# Designing a minibinder for ribosomal protein bL21

The target is the bacterial large ribosomal subunit protein bL21.

Target sequence: MYAVIKTGGKQYRVQEGDILKIEELTAEVGSKVDFSEVLMLADGDKVTCGSPFLAKTSVQAEVVAHGRHKKIKIIKFRRRKHHMKQMGHRQNFTQIKITAINK

Starting binder, 79 residues: GLEELVELIKKLMEEIFKKYGLPQDFSYDFVASMAEAIRNAKNPEELLADMFIFFTEKGISNKTAAKVAKELLRKLKSQ

Structure prediction before any mutation:
């Protein structure tokens, strides 16, 4: 059984037991998080869609870690200081483990 | 190969999108990303969820995205 959740402006396909990196959350490592913005459930041949979100469905997860994505190496620009700022930018993430999909 | 799969996916999506009155202007990158997802999917449910995300990210409603994804999956299974 898979669900599609929306969090941090992005959509993620999740299954119970999955570990994935999502847009950063402020919750502490070890805390429980509930996702109520569930767009879709796929359970075998049965598909249920929200308009936009399923009213009775939630996805539970535990925060495993916080971190930053690896830097993208950009070698070709040295002309302006503004480019140097953009070259050093890293996106933060929260790693979660999906503990339950509640229908 | 991948290029043959891309052409097949493009044709199938055109048929389905025409049926639903949706624009049929697919970029190569969109079709290629769909084809890679199809090649790498572990099972039909995983693929269905990924296809749903592809279509909703194009701005298609959740209900229509699910219908189109289900029909594409069905056509792929029938070869």
């Amino acid at each position: 059984m898979y669900a599609v959740i929306k969090t941090g402006g992005k959509q993620y396909r999740v299954q119970e037991g999955d570990i994935l990196k999502i847009e950063e959350l402020t919750a502490e490592v070890g805390s429980k998080v509930d996702f109520s913005e569930v767009l879709m459930l796929a359970d075998g041949d049965k598909v249920t869609c929200g308009s936009p979100f399923l009213a009775k469905t939630s996805v539970q997860a535990e925060v495993v870690a916080h971190g930053r994505h690896k830097k993208i190496k950009i070698i070709k620009f040295r002309r302006r200081k503004h480019h140097m700022k953009q070259m050093g930018h890293r996106q933060n993430f929260t790693q979660i483990k999906i503990t339950a999909i509640n229908k | 190969g991948l290029e043959e799969l891309v052409e097949l996916i493009k044709k199938l999506m055109e048929e389905i999108f025409k049926k639903y009155g949706l624009p049929q202007d697919f970029s190569y990158d969109f079709v290629a990303s769909m084809a890679e997802a199809i090649r790498n999917a572990k099972n039909p449910e995983e693929l269905l969820a990924d296809m749903f995300i592809f279509f909703t990210e194009k701005g298609i409603s959740n209900k229509t995205a699910a219908k189109v994804a289900k029909e594409l999956l069905r056509k792929l299974k029938s070869q």

All structures and binding effects described here are computed predictions, not experimental findings.

## The target's Gln11 and Gly50 loop

The first trial changes binder Thr56 to His. This threonine, in helix 3, hydrogen bonds to target Gln11. Predicted binding moves downward relative to the reference, meaning the best design so far, here the starting binder. Histidine keeps the hydrogen bond and also packs against Gln11, so the contacts do not explain the loss. Thr56 stays.

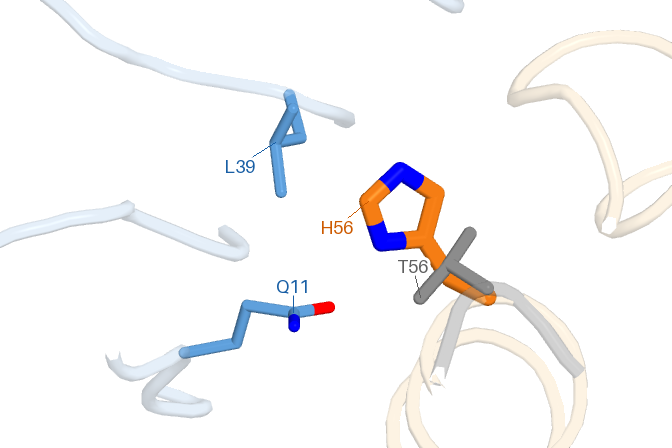
Binder Thr56 to His beside target Gln11 and Leu39, with the old side chain in gray, the new one in orange and target residues in blue. These views use one predicted model apiece and draw its polar contacts as dashes; the text counts only contacts that most of the models share.

The next trial changes Asn62 to Gln in binder helix 4. The asparagine hydrogen bonds to the backbone of target loop residues Gly50 and Pro52. The binder is now predicted to bind more readily, and this variant becomes the reference. Glutamine preserves those bonds and adds packing on target Leu39 and Pro52. Elsewhere, binder Glu45 gains contact with target Ala42 and Asp43, and binder Phe52 with target Cys49. The extra methylene probably lets the same amide do its job while the side chain covers nearby nonpolar surface.

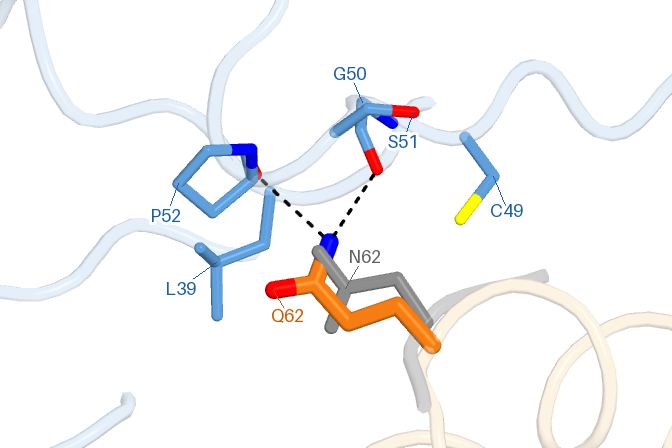
Binder Asn62 to Gln with target Leu39, Cys49, Gly50, Ser51 and Pro52.

## Around the target's Tyr2 and Arg13

Binder Glu46, in helix 3, packs on target Tyr2 and Arg13, with a hydrogen bond to the tyrosine and a salt bridge to the arginine. With the change Glu46 to His, predicted affinity falls sharply, and the reference stands. Histidine packs on both residues and hydrogen bonds to Arg13, but the salt bridge is gone, as are the hydrogen bonds to Tyr2 from the side chains of binder residues 43 and 46. In this setting, the new contacts apparently cannot make up for the disturbed polar network.

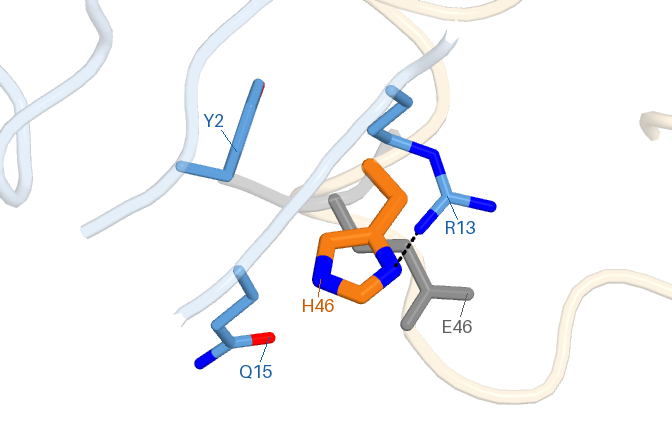
Binder Glu46 to His with target Tyr2, Arg13 and Gln15.

Changing Glu46 to Asp shortens the same side chain, which spans target Tyr2 and Arg13, while keeping its charge. This variant is predicted to underperform the reference by a wide margin and is set aside. Aspartate retains the salt bridge but no longer reaches Tyr2, and binder Asn43 also loses its hydrogen bond to that tyrosine. Charge alone seems insufficient here, and reaching both target residues probably matters.

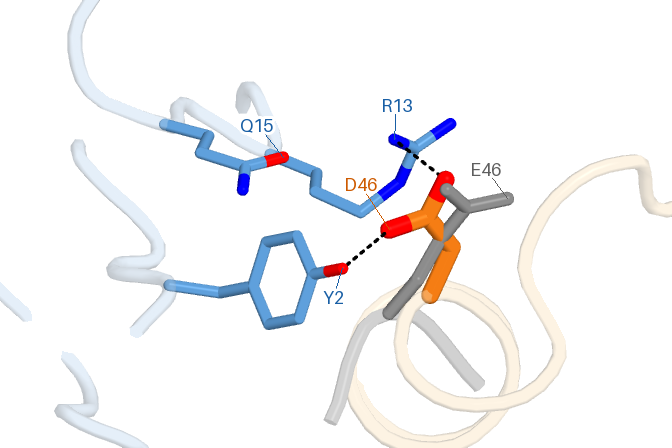
Binder Glu46 to Asp with target Tyr2, Arg13 and Gln15.

One helical turn along, binder Asp50 packs on target Arg13 and forms its own salt bridge with it. Judged against the reference, changing Asp50 to Gln confers greatly diminished predicted binding, so the aspartate stays. Glutamine only grazes the arginine. Binder Gln62 gains a hydrogen bond to the backbone of target Leu39, but the loss of a close polar partner for Arg13 probably outweighs it.

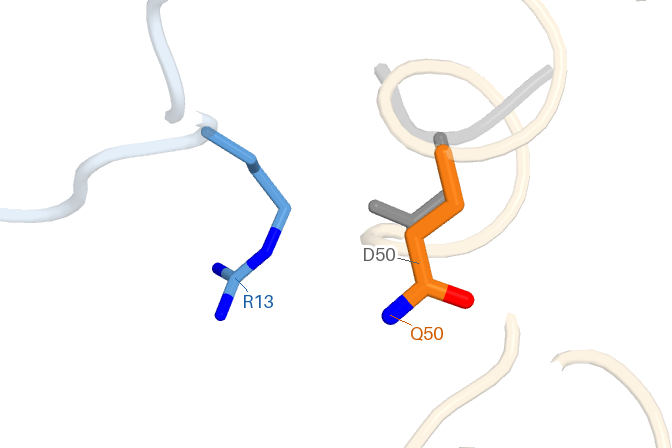
Binder Asp50 to Gln with target Arg13.

The following trial changes Glu45 to Pro near the start of binder helix 3. The glutamate lies against target Tyr2, Ala42, Asp43 and Gly44 and hydrogen bonds to the Gly44 backbone, with its negative charge close to that of Asp43. The variant is predicted to bind about as well as the reference and is not adopted. Proline, often tolerated in a helix's first turn, still packs on Tyr2, Ala42 and Gly44. It removes both the charge repulsion and the hydrogen bond, and these effects may cancel.

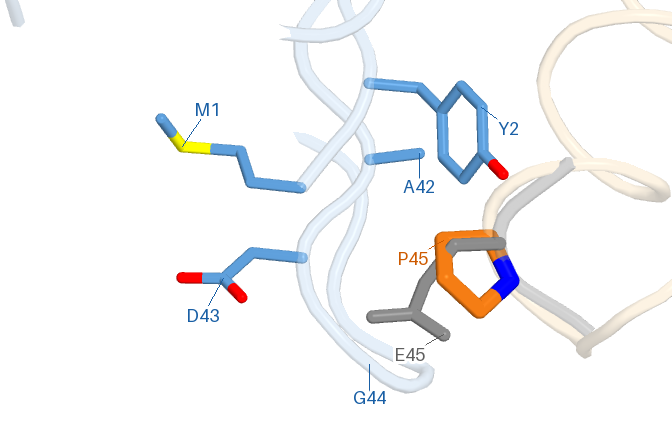
Binder Glu45 to Pro with target Met1, Tyr2, Ala42, Asp43 and Gly44.

Binder Ala49, also in helix 3, rests against target Arg13. When Ala49 is changed to Leu, predicted binding goes down, and alanine is retained. Leucine reaches target Tyr2, Ala3, Val4, Met40 and Ala42 as well as Arg13, but binder Glu46 loses its hydrogen bond to Tyr2. The bulk may hold the helix in a less favorable position. A side chain that touches more of the target does not necessarily fit better.

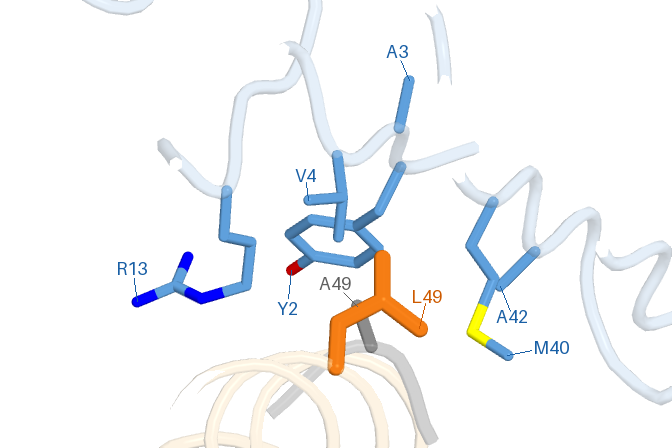
Binder Ala49 to Leu with target Tyr2, Ala3, Val4, Arg13, Met40 and Ala42.

A combined trial changes binder Glu45 to Ser, Met51 to Tyr, Gln62 to Asn and Glu71 to Asp. Glu45 contacts target Tyr2 and Ala42 through Gly44, Gln62 contacts target Leu39 and the Gly50 loop, and the other two make no lasting contact. The binder is predicted to bind much less readily, and none of the changes is carried forward. Ser45 engages only Tyr2, Asn62 gives up the packing glutamine supplied, and positions 51 and 71 still lack steady contacts. Binder Glu46 also loses its hydrogen bond to Tyr2. Undoing the earlier change at 62 plausibly contributes, but this trial cannot apportion the loss.

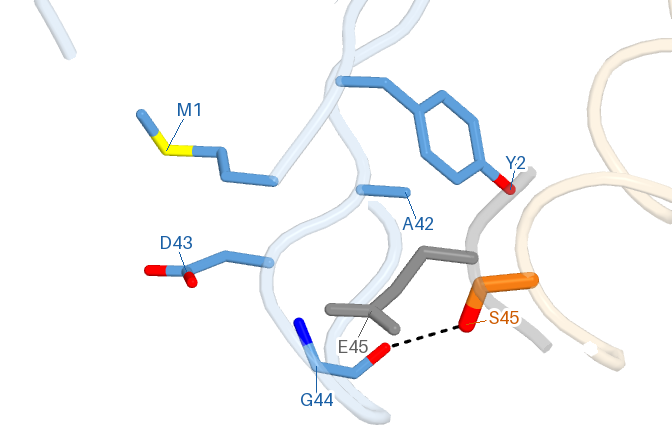
Binder Glu45 to Ser with target Met1, Tyr2, Ala42, Asp43 and Gly44.

## The strand surface at the target's Val4

Binder Ile53, in helix 3, packs across the target's strand residues Val4, Gln11, Tyr12 and Arg13. With Ile53 changed to Thr, predicted affinity drops steeply, and the change is discarded. Threonine is branched like isoleucine but smaller and more polar, and it merely brushes Val4 and Gln11. The site probably needs enough hydrocarbon to cover the strand surface.

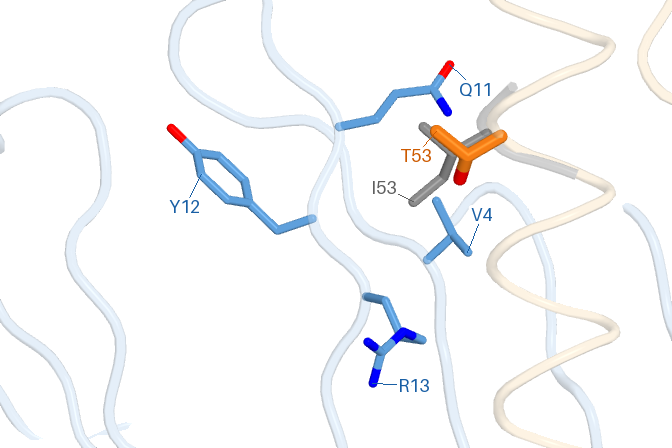
Binder Ile53 to Thr with target Val4, Gln11, Tyr12 and Arg13.

Another trial changes Ile53 to His, putting a ring where isoleucine meets target Val4 and Gln11 through Arg13. This variant is predicted to underperform the reference badly, so Ile53 stays. The complex cannot be modelled reliably, which leaves the new contacts unknown. A flat, polar ring is plausibly a poor substitute for branched hydrocarbon here.

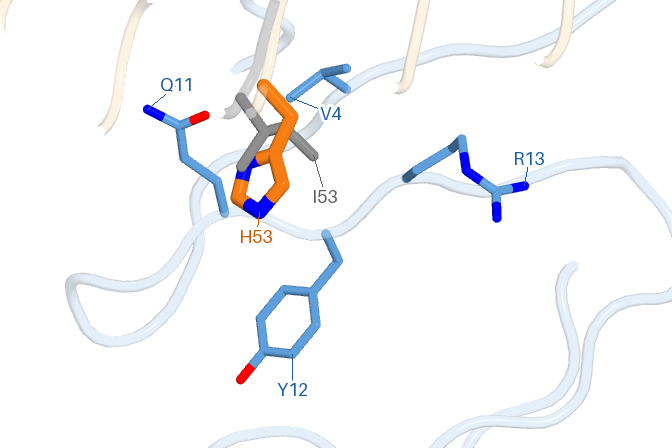
Binder Ile53 to His with target Val4, Gln11, Tyr12 and Arg13.

## The start of helix 3 and its adjoining loop

The next trial changes binder Asn43 to His, Glu46 to Leu, Glu57 to Arg and Ala66 to Gly. Asn43, in the loop, and Glu46 both hydrogen bond to target Tyr2, and Glu46 also pairs with target Arg13. Glu57 lightly touches target Gln11, as Ala66 does target Val47 and Cys49. Together the changes confer far weaker predicted binding, and all are dropped. No dependable placement on the target emerges. Leucine cannot make polar bonds at 46, and glycine tends to loosen a helix, but no single change can be blamed.

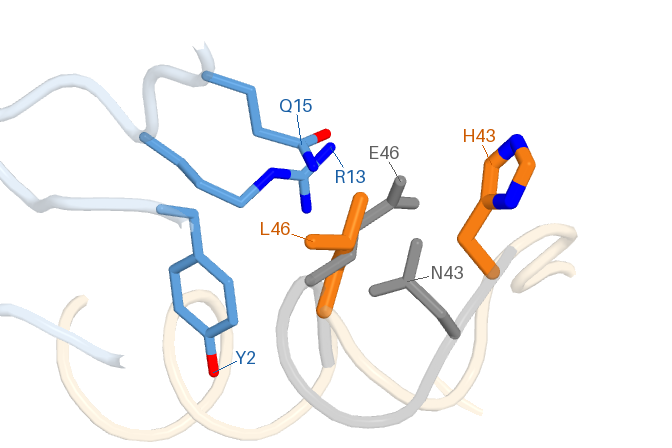
Binder Glu46 to Leu and Asn43 to His with target Tyr2, Arg13 and Gln15.

Binder Glu45 is then changed to Ser on its own. As before, the glutamate hydrogen bonds to the backbone of target Gly44 and sits near the like charge of target Asp43. This variant is predicted to be a stronger binder and becomes the reference. Serine keeps the hydrogen bond and packs on target Tyr2 and Ala42, while binder Leu48 gains contact with target Asp45. Unlike proline, serine removes the repulsion without sacrificing the bond, which may explain the gain. The earlier combination containing Ser45 was therefore a poor guide to its effect alone.

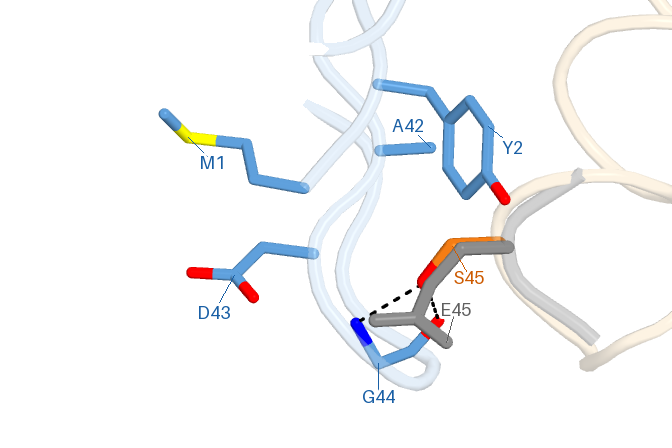
Binder Glu45 to Ser, made alone, with target Met1, Tyr2, Ala42, Asp43 and Gly44.

A further trial changes binder Lys10 to Arg, Asn43 to Ser, Pro44 to Asp and Glu46 to His. Lys10, in helix 1, has no stable target contact, and Pro44 just grazes target Gly44. Asn43 and Glu46 hydrogen bond to target Tyr2, and Glu46 packs on target Arg13, though without a salt bridge in this reference. Predicted binding moves upward, and all four changes enter the new reference.

His46 packs on Tyr2 and Arg13 and hydrogen bonds to the arginine. Ser43 and Asp44 touch the target only lightly, and Arg10 makes no steady contact. Binder Ser45 now packs on target Asp43 and Gly44, although its side chain loses the hydrogen bond to Gly44. Histidine at 46 fared poorly when introduced alone, so its effect seems to depend on its neighbors, and no one change can take the credit.

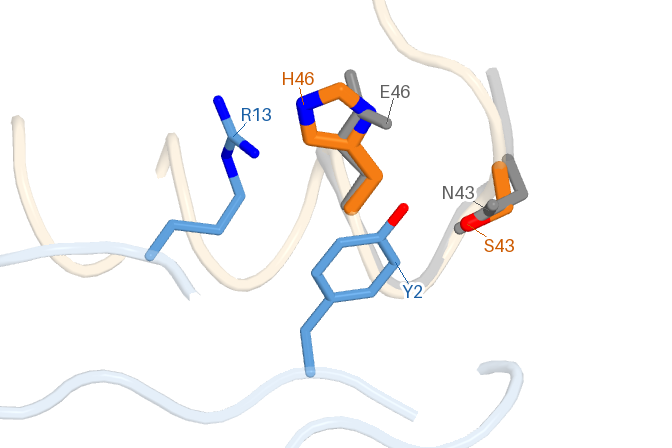
Binder Glu46 to His and Asn43 to Ser with target Tyr2 and Arg13.

## The middle of helix 3

Binder Asp50, still salt-bridged to target Arg13, is changed to Thr. The binder is predicted to bind about as before, and Asp50 is kept. Threonine replaces the salt bridge with a hydrogen bond to Arg13. Taken with the glutamine variant, this suggests that a short polar side chain engaging the arginine matters more than charge itself, although the two trials used different references.

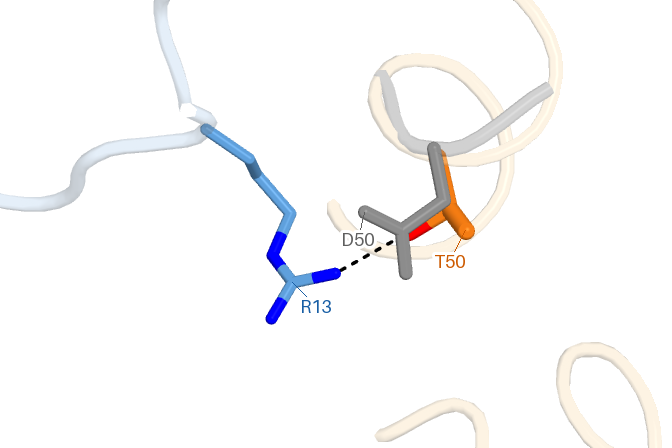
Binder Asp50 to Thr with target Arg13.

Binder Phe52 lies on a hydrophobic patch formed by target Val4, Leu39 and Met40. For the Phe52 to Ile variant, predicted affinity falls a long way, so phenylalanine remains. Isoleucine packs on target Met40 and Val47 but leaves Val4 and Leu39. Binder Ile53 also loses its packing on target Gln11 and Tyr12, and binder Ala66 on target Cys49. The broad ring probably both fills the patch and helps seat its neighbors.

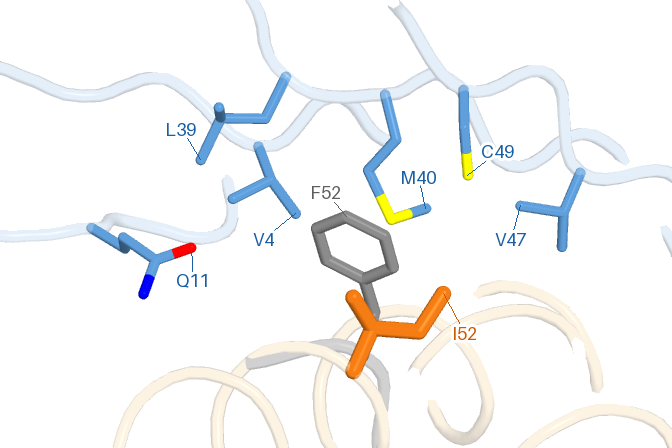
Binder Phe52 to Ile with target Val4, Gln11, Leu39, Met40, Val47 and Cys49.

Binder Ala49, whose methyl group touches target Arg13, is changed to Asp. The variant is predicted to perform far below the reference and is rejected. Its position on the target is too uncertain to assign contacts. Although an arginine is nearby, a carboxylate here would probably be crowded against nonpolar groups and cut off from water. Together with leucine, this points to a site with little spare room.

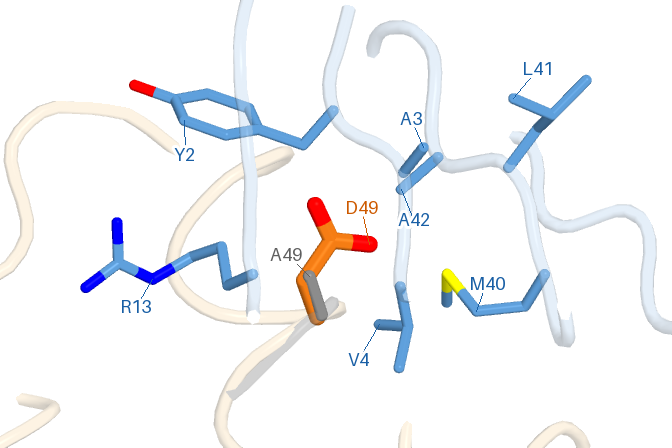
Binder Ala49 to Asp, overlaid on the earlier design's pose, with target Tyr2, Ala3, Val4, Arg13, Met40, Leu41 and Ala42.

Binder Leu48 packs on target Asp45 and Val47. Against the reference, changing Leu48 to Phe confers diminished predicted binding, and leucine stays. The ring keeps Val47 and reaches target Met40 but leaves Asp45. Binder Ser45 regains a side-chain hydrogen bond to target Gly44, yet loses its backbone bond to that residue and its packing on target Asp43 and Gly44. The larger side chain may unsettle the fit against this target loop.

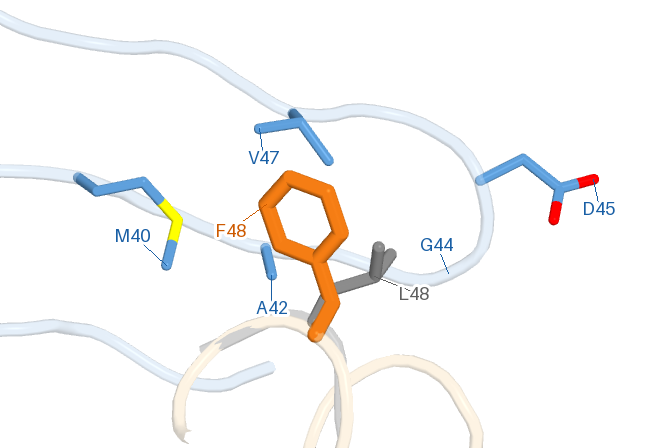
Binder Leu48 to Phe with target Met40, Ala42, Gly44, Asp45 and Val47.

## What bL21 wants from a binder

The best design carries Lys10 to Arg, Asn43 to Ser, Pro44 to Asp, Glu45 to Ser, Glu46 to His and Asn62 to Gln. It is predicted to bind far better than the starting binder, and its interface is modelled with confidence.

Final sequence: GLEELVELIRKLMEEIFKKYGLPQDFSYDFVASMAEAIRNAKSDSHLLADMFIFFTEKGISQKTAAKVAKELLRKLKSQ

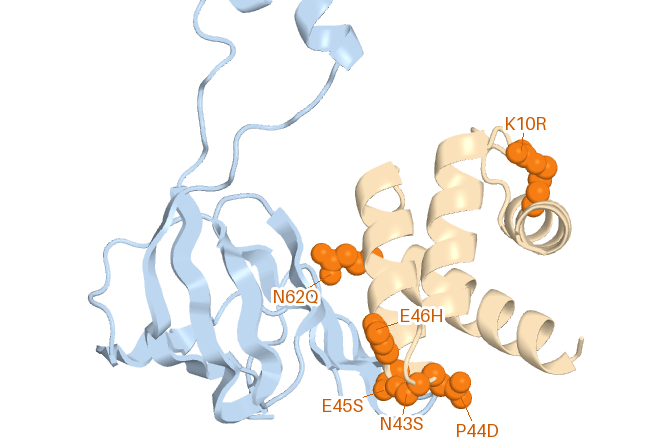
The final complex, with the target in pale blue, the binder in pale orange and side chains that differ from the start as orange spheres.

The predictions favor a closely fitted hydrophobic center on binder helix 3. Aromatic Phe52 covers target Val4, Leu39 and Met40, branched Ile53 lies across target Val4 and Gln11 through Arg13, and Leu48 meets target Val47. Between them, small Ala49 suits the space beside target Arg13.

Around this center, they favor polar side chains of suitable length. Binder position 46 should reach both target Tyr2 and Arg13, with glutamate in the original setting or histidine alongside its accompanying changes. Position 50 takes aspartate or threonine to engage the same arginine. Small, neutral Ser45 suits the target's acidic Asp43 loop, and Thr56 hydrogen bonds to target Gln11. On helix 4, Gln62 joins backbone hydrogen bonds with packing on target Leu39 and Pro52, while Ala66 and Lys70 rest on target Cys49 and Val47, respectively.

The predictions disfavor extra bulk at binder positions 48, 49 and 56, a charge at 49, a polar residue at 53, isoleucine in place of the ring at 52, and side chains at 46 or 50 that lose touch with their target partners.